# Mutating a nanobody against a DUF995 domain-containing protein

Target, a DUF995 domain-containing protein from Gammaproteobacteria (possibly a single domain of it): MLTLNAKKSVYLTLAAAVTSAALLVSGAANANSAPSAQEISDAVSDHSYQGSMSEPNSGFNEYYAPDGTIHGKGYTGEWTTRAGEMCFAYGEGPTCYGVSLDGPSMVLRMDGEIKGSGMLIPGNTVK

Starting nanobody, numbered sequentially rather than by an antibody scheme: DVQLQASGGGSVQAGGSLRLSCVASQNVDNFATLGWYRQVPGSQRERVALIQPGLIEYAGSVEGRFTISRDNAKNSIYLQMNNLKPEDSAVYYCRAYSRTDYWGQGTQVTVSS

Structure prediction before any mutation:
Amino acid sequence: MLTLNAKKSVYLTLAAAVTSAALLVSGAANANSAPSAQEISDAVSDHSYQGSMSEPNSGFNEYYAPDGTIHGKGYTGEWTTRAGEMCFAYGEGPTCYGVSLDGPSMVLRMDGEIKGSGMLIPGNTVK
Amino acid sequence: DVQLQASGGGSVQAGGSLRLSCVASQNVDNFATLGWYRQVPGSQRERVALIQPGLIEYAGSVEGRFTISRDNAKNSIYLQMNNLKPEDSAVYYCRAYSRTDYWGQGTQVTVSS
Repeated sequence: MLTLNAKKSVYLTLAAAVTSAALLVSGAANANSAPSAQEISDAVSDHSYQGSMSEPNSGFNEYYAPDGTIHGKGYTGEWTTRAGEMCFAYGEGPTCYGVSLDGPSMVLRMDGEIKGSGMLIPGNTVK
Repeated sequence: DVQLQASGGGSVQAGGSLRLSCVASQNVDNFATLGWYRQVPGSQRERVALIQPGLIEYAGSVEGRFTISRDNAKNSIYLQMNNLKPEDSAVYYCRAYSRTDYWGQGTQVTVSS
């Protein structure tokens, strides 16, 4: 004694649970991920950054003290870090750059463009 | 005791070029910031271009037309100004900063349409 007169559309819930357990071994130890604030600070603190601009005889050399100060030839400034970036203040600023680290090499970017590049050298080479 | 002497301004027609020079009384490596700024009467001085350690930066309105450079052997900084427009008319000032600001006296640039 069953009269089923359902005029409403009944949605059949098909739970197609396709569980693909892909065991991927991630071997990308040197991926191009942005470094943390701490990774950048550890790389630059108590190091000198030596690089050049595009002009002839435009080399620069500055020291990043652990207290957050910059020491250059005849000048000072302030440095800080945050996730993926290093920030510099030289009488105005701060100005922040995206950081890429590869061993002792550091590249500074803004809006995807390289703005500076150089080598991190332990200790103060500014004298 | 730092002196900055700006020169190279003048009158030019739109689309023309000028090269500004600024001679410092000491080595330009002694400064954290070297730059060019401009001012139209009744307005605030605005940044045009600067050099800092590892950075050259331009105002958006001049990018691709202006080039800042320096010559350490001549204690000089330069601004090459190409494809000039009437809106580039201003007094241009060079700046050097180490622990305090030093400003050049300015040089007038006038671009006629």

All structures and binding effects described here were predicted by computation, and none was measured.

## Candidate 1

I51->T/S98->H was predicted to bind more weakly than the parent sequence, here the starting nanobody. I51 in CDR2 had grazed the target's M53, and S98 in CDR3 had only brushed target G74, Y75 and T76. The candidate could not be placed reliably, and such faint original contacts did not explain why. Both mutations were dropped.

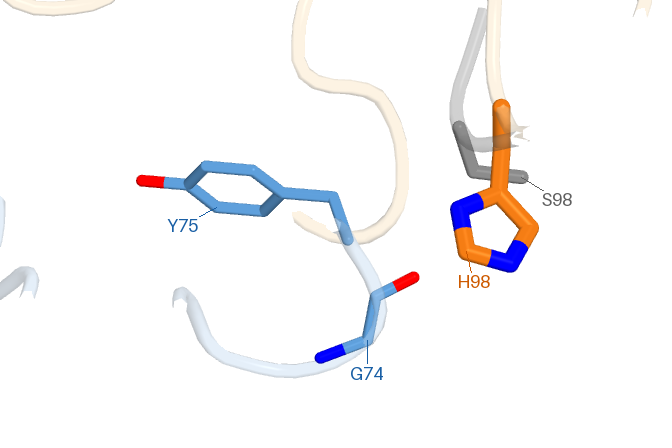
S98->H beside target G74 and Y75, with the old side chain gray, the new one orange and target residues blue. In every panel, a dashed line is a polar contact in that particular model; the text counts only contacts that most of the models share.

## Candidate 2

With D29->E/S98->K, predicted affinity held about steady. In CDR1, the longer glutamate remained at the fringe of target K73 and Y75, as the aspartate had been. The binder's K98 lay against the Y75 ring, a natural resting place for lysine's methylene chain, but the pair brought no net benefit and the parent sequence stayed.

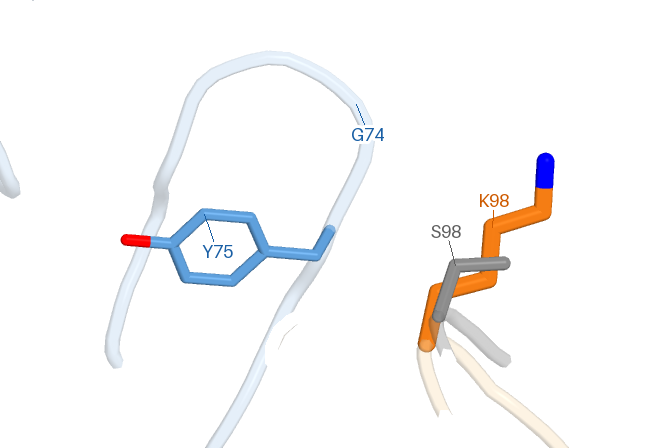
S98->K near target G74 and Y75.

## Candidate 3

D29->E/G54->A pushed predicted binding upward. The binder's E29 was still peripheral. In CDR2, G54 had formed a backbone hydrogen bond with target G116, whereas A54 set its methyl against target F60. Framework Y37 also lost its hydrogen bond to target E92. Covering an aromatic surface may have outweighed those losses, although neither mutation was tested alone. This became the parent sequence.

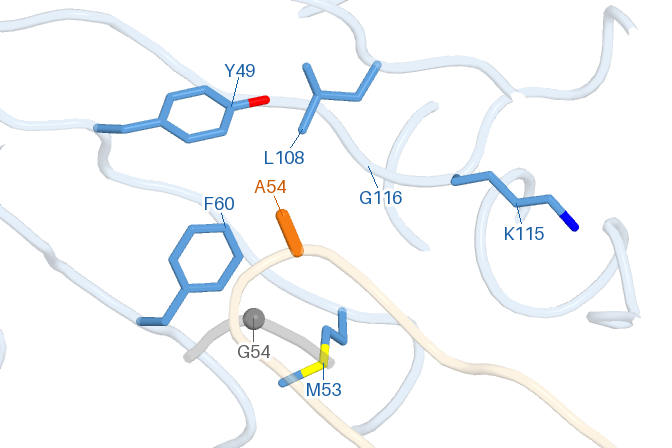
G54->A among target Y49, F60, K115 and G116.

## Candidate 4

Against the parent sequence, F31->D/Y58->L was predicted to bind far more weakly, and no dependable complex emerged. F31 in CDR1 had only skimmed target K73 and Y75, and Y58 in CDR2 had no consistent partner. One or both aromatics may have supported the nanobody's own loops, so both were retained.

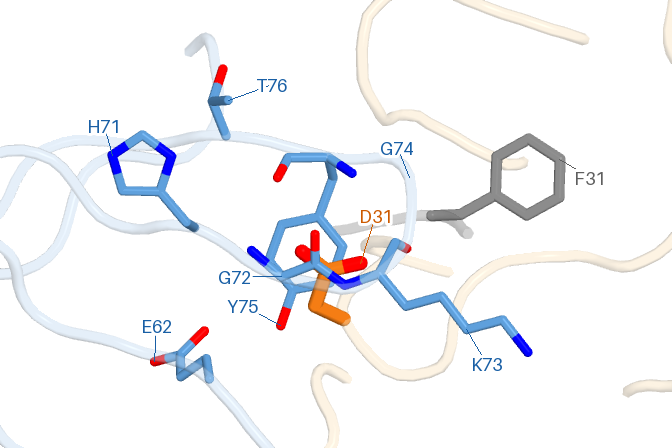
F31->D overlaid on the parent's pose, near target K73, G74 and Y75.

## Candidate 5

When CDR2 carried Q52->F/P53->V, predicted affinity rose. The binder's Q52 had leaned on target Y90, while F52 merely grazed target Y97. V53 kept proline's contacts with target E62, Y75 and Y90 and added F60, so a branched hydrophobe seemed to suit this aromatic patch.

Elsewhere, binder L55 reached target F88, I56 gained a backbone hydrogen bond with target K115, and framework D71 met target N57. The binder's Y97 lost contact with target Y90. Both mutations were carried forward.

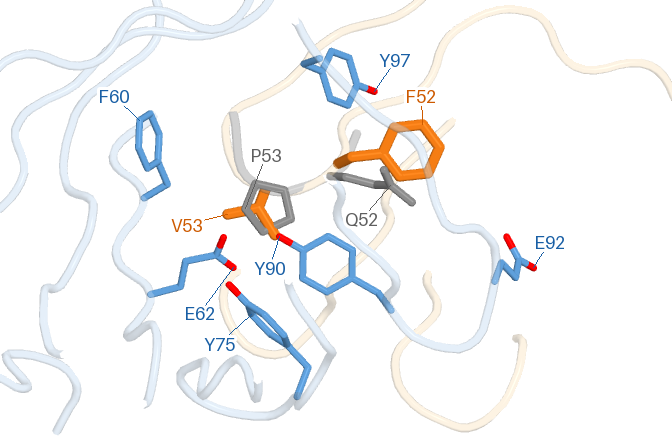
Q52->F/P53->V with target F60, E62, Y75, Y90 and Y97.

## Candidate 6

E29->V/N30->E/R99->S sent predicted binding sharply downward, leaving no trustworthy placement. In CDR1, E29 had hovered near target K73 and N30 had rested on target G74, while R99 in CDR3 had no lasting contact. Disturbing the fit of CDR1 against that target loop was a possible cause, but the three effects could not be separated. All were discarded.

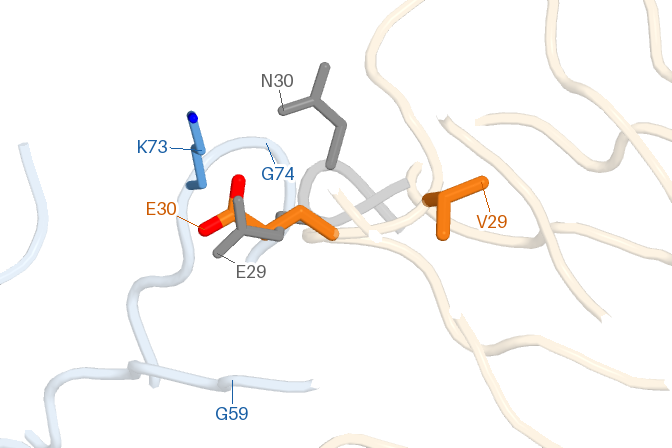
E29->V/N30->E overlaid on the parent's pose, beside target G59, K73 and G74.

## Candidate 7

N30->D/I56->M came out as a weaker predicted binder than the parent sequence. The binder's D30 traded contact with target G74 for a salt bridge to K73. In CDR2, M56 still touched target M53, but the backbone hydrogen bond to K115 was gone.

Binder R70 shifted from target S58 to M53, and binder Y97 regained Y90, while A54 and D71 lost target Y49 and N57, respectively. The new charge pair apparently could not offset this rearrangement, and the candidate was set aside.

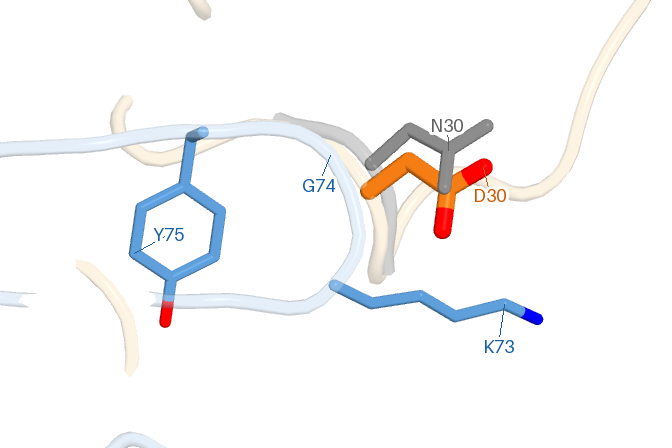
N30->D next to target K73, G74 and Y75.

## Candidate 8

With N30->M/E57->L in the binder, predicted affinity fell steeply. M30 spread across target K73 and G74. In CDR2, E57 had hydrogen-bonded to target Y97, which leucine's side chain cannot do, and L57 met target M110 instead. Binder A54, R70 and D71 again lost target Y49, S58 and N57. The added hydrophobic contact seemed a poor exchange, and neither mutation was kept.

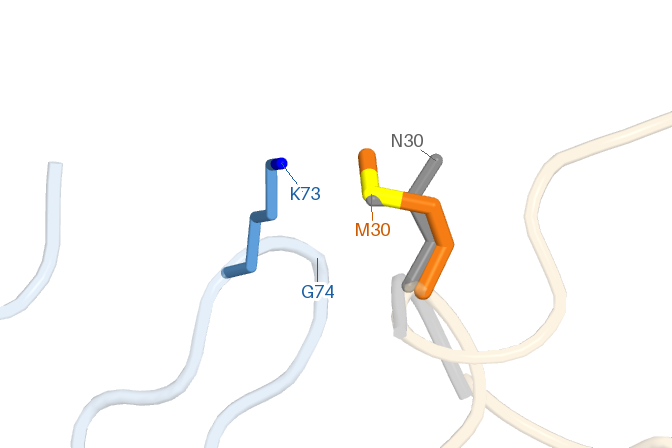
N30->M against target K73 and G74.

## Candidate 9

I56->Y/R95->W drove predicted binding far down, and the candidate had no credible docked position. The binder's I56 had sat against target M53 while its backbone bonded to K115. R95 in CDR3 had formed a salt bridge with target E92, which tryptophan cannot replace. Either extra bulk or the missing charge could have been responsible, so the parent sequence stood.

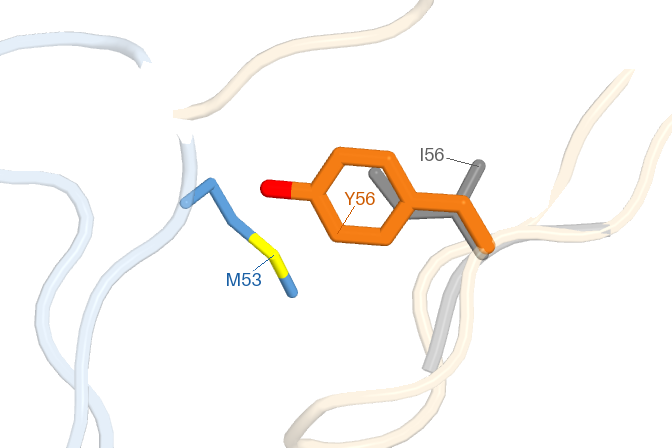
I56->Y overlaid on the parent's pose, beside target M53.

## Candidate 10

Compared with the parent sequence, A54->P/S98->A was predicted to bind less tightly. The binder's P54 kept alanine's contacts with target Y49 and F60, and A98 only brushed target G74. Binder F52 settled onto target Y97, but V53 lost its packing with target E62, Y75 and Y90, gaining a backbone hydrogen bond to Y90 instead. Proline's constrained backbone may have displaced its neighbor. The pair was not adopted.

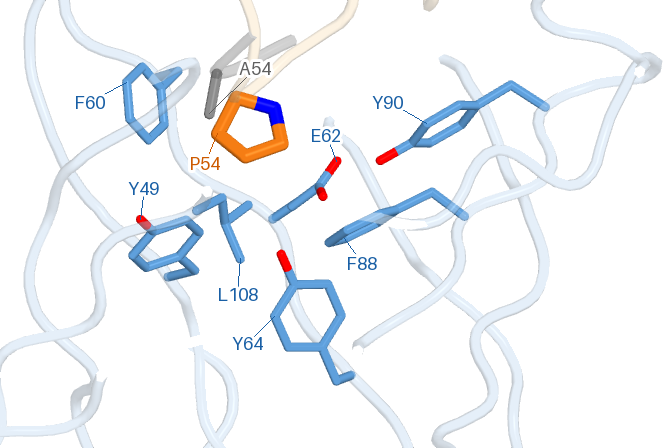
A54->P among target Y49, F60, E62 and Y90.

## Candidate 11

Once the binder carried L55->I/I56->P, predicted affinity dropped a long way and no reliable complex formed. In CDR2, L55 had nestled among target F88, Y97, L108 and K115, and I56 had made the backbone bond to K115. Proline lacks an amide hydrogen and restricts the backbone, so it plausibly disrupted that pairing, though the isoleucine may have contributed. Both were dropped.

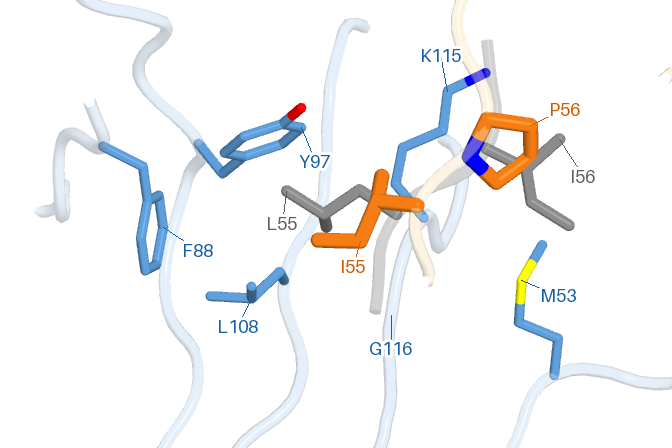
L55->I/I56->P near target M53, F88, Y97, L108 and K115.

## Candidate 12

A32->P/S98->K moved predicted binding upward. In CDR1, P32 kept alanine's contacts with target Y75 and Y90, presenting a rigid ring of the kind that sits well on tyrosine. Where serine had made only glancing contact, the binder's K98 lay along Y75 and hydrogen-bonded to the target's G74 backbone.

Binder E29 closed on target K73, and F52 on F88 and Y90, while N30 lost target G74 and V53 lost F60. The lysine had brought no net gain in candidate 2, so proline or the changed surroundings may have mattered. This became the parent sequence.

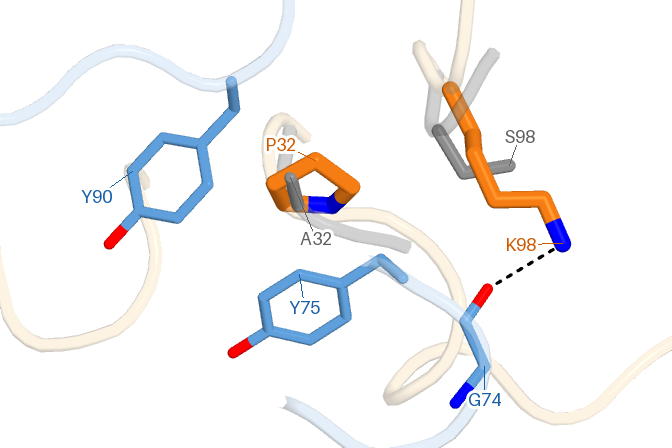
A32->P/S98->K with target G74, Y75 and Y90.

## Candidate 13

E29->Y/V53->Y was a far weaker predicted binder than the parent sequence, with no convincing placement. The binder's E29 had by now formed a salt bridge with target K73, and V53 fitted against target E62, Y75 and Y90. The tyrosines removed that charge and probably crowded a site that had accepted proline and valine. Neither was retained.

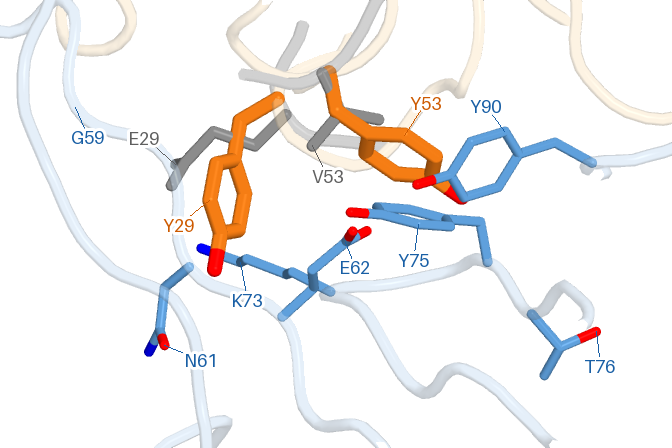
E29->Y/V53->Y overlaid on the parent's pose, near target E62, K73, Y75 and Y90.

## Candidate 14

With I56->W alone, predicted affinity fell sharply, and the nanobody could not be docked with any certainty. The indole was probably too large to sit by target M53 while the binder's backbone paired with K115. Methionine, tyrosine and proline here had also appeared only in weaker predicted binders, suggesting a need for isoleucine's particular shape. I56 stayed.

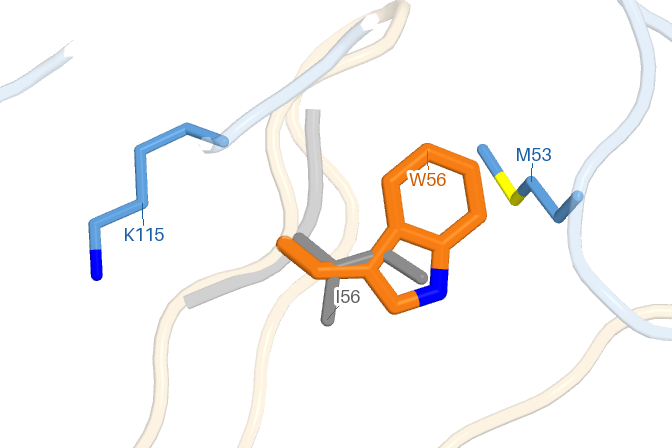
I56->W overlaid on the parent's pose, beside target M53 and K115.

## Candidate 15

F52->Q, a return to the original CDR2 residue, raised predicted binding. The phenylalanine had contacted target F88, Y90, T95 and Y97, whereas glutamine rested only on Y90. The contacts did not explain the gain, although a flexible polar side chain may have fitted with less strain. The result hinted that valine had been the useful mutation in candidate 5. The reversion was carried forward.

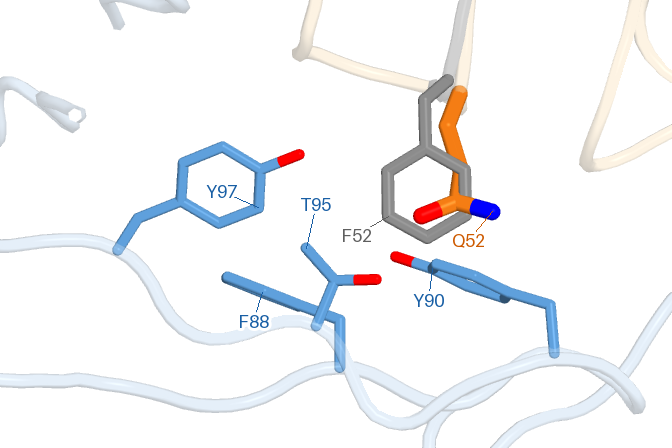
F52->Q among target F88, Y90, T95 and Y97.

## Candidate 16

V28->I/L55->V/D101->S was predicted to bind more tightly than the parent sequence. Binder positions 28 in CDR1 and 101 in CDR3 had no persistent target contact before or after. V55 kept target Y97 but gave up leucine's contacts with F88, L108 and K115, while framework D71 gained packing and a hydrogen bond with target N57. A shorter side chain may have let the nanobody settle differently, but no mutation was isolated. All three entered the parent sequence.

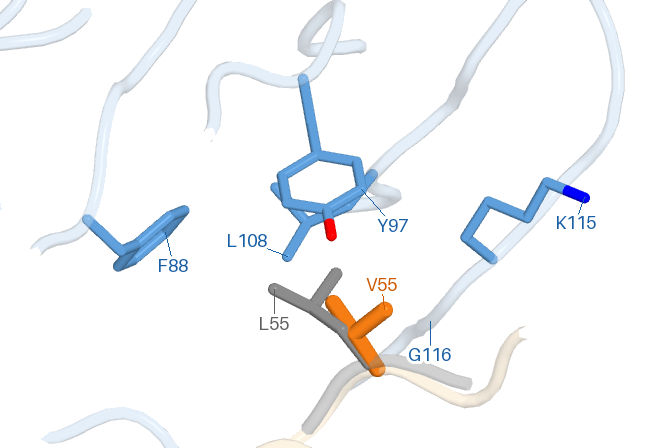
L55->V with target F88, Y97, L108 and K115.

## Candidate 17

When the binder carried P32->T, predicted affinity fell drastically, and no reliable arrangement was found. The proline had lain against target Y75 and Y90. Since alanine had also made those contacts, lost rigidity seemed an incomplete explanation, and threonine's branched, polar side chain probably suited the rings poorly. P32 was retained.

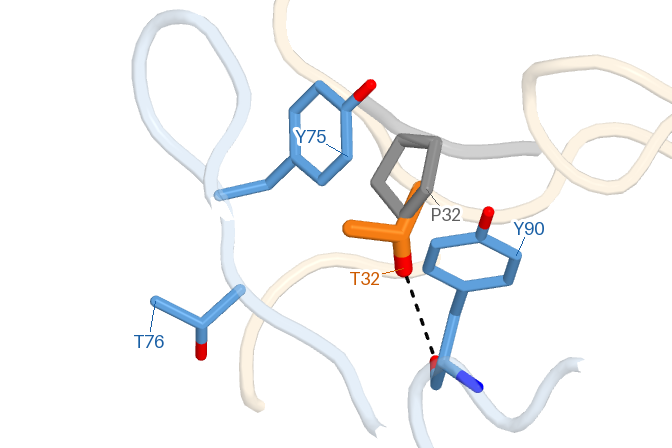
P32->T near target Y75, T76 and Y90.

## The resulting design

The best design was candidate 16: DVQLQASGGGSVQAGGSLRLSCVASQNIENFPTLGWYRQVPGSQRERVALIQVAVIEYAGSVEGRFTISRDNAKNSIYLQMNNLKPEDSAVYYCRAYKRTSYWGQGTQVTVSS

It differed from the start by V28->I/D29->E/A32->P/P53->V/G54->A/L55->V/S98->K/D101->S. Its predicted binding was far stronger, and its interface was modelled with confidence.

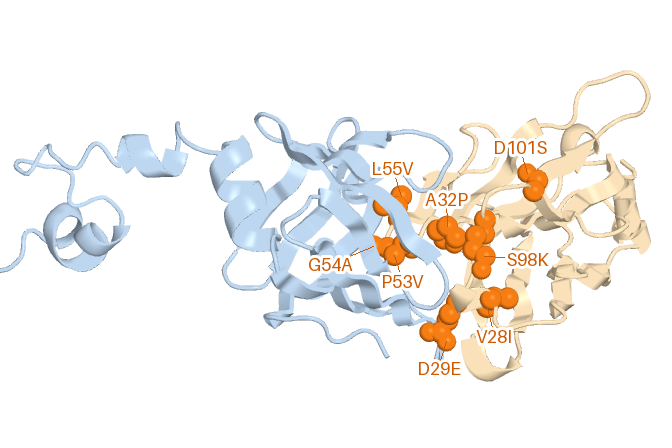
The whole final complex, with the target pale blue, the binder pale orange and side chains that differ from the start as orange spheres.

## What this target wants from a binder

The predictions favored compact, nonpolar side chains against the target's aromatic residues. On the binder, that meant P32 against Y75 and Y90, V53 against F60, E62, Y75 and Y90, A54 against Y49 and F60, and V55 against Y97. They also favored isoleucine at binder position 56, touching target M53 with its backbone bonded to K115, and glutamine over phenylalanine at 52.

Polar contacts completed the favored interface. Binder E29 and R95 formed salt bridges with target K73 and E92, E57 hydrogen-bonded to target Y97, and K98 bonded to the target's G74 backbone while lying along Y75. Framework residues R70 to A73 held the target's N57 to G59 stretch.

The clearest things to avoid were tryptophan at binder position 56 and threonine at 32, each tested alone. Combined mutations also argued, less directly, against tyrosine at 53, proline at 54 or 56, replacing N30, and removing the charges at 29, 57 or 95. Overall, the predictions favored a close fit of small side chains over added bulk.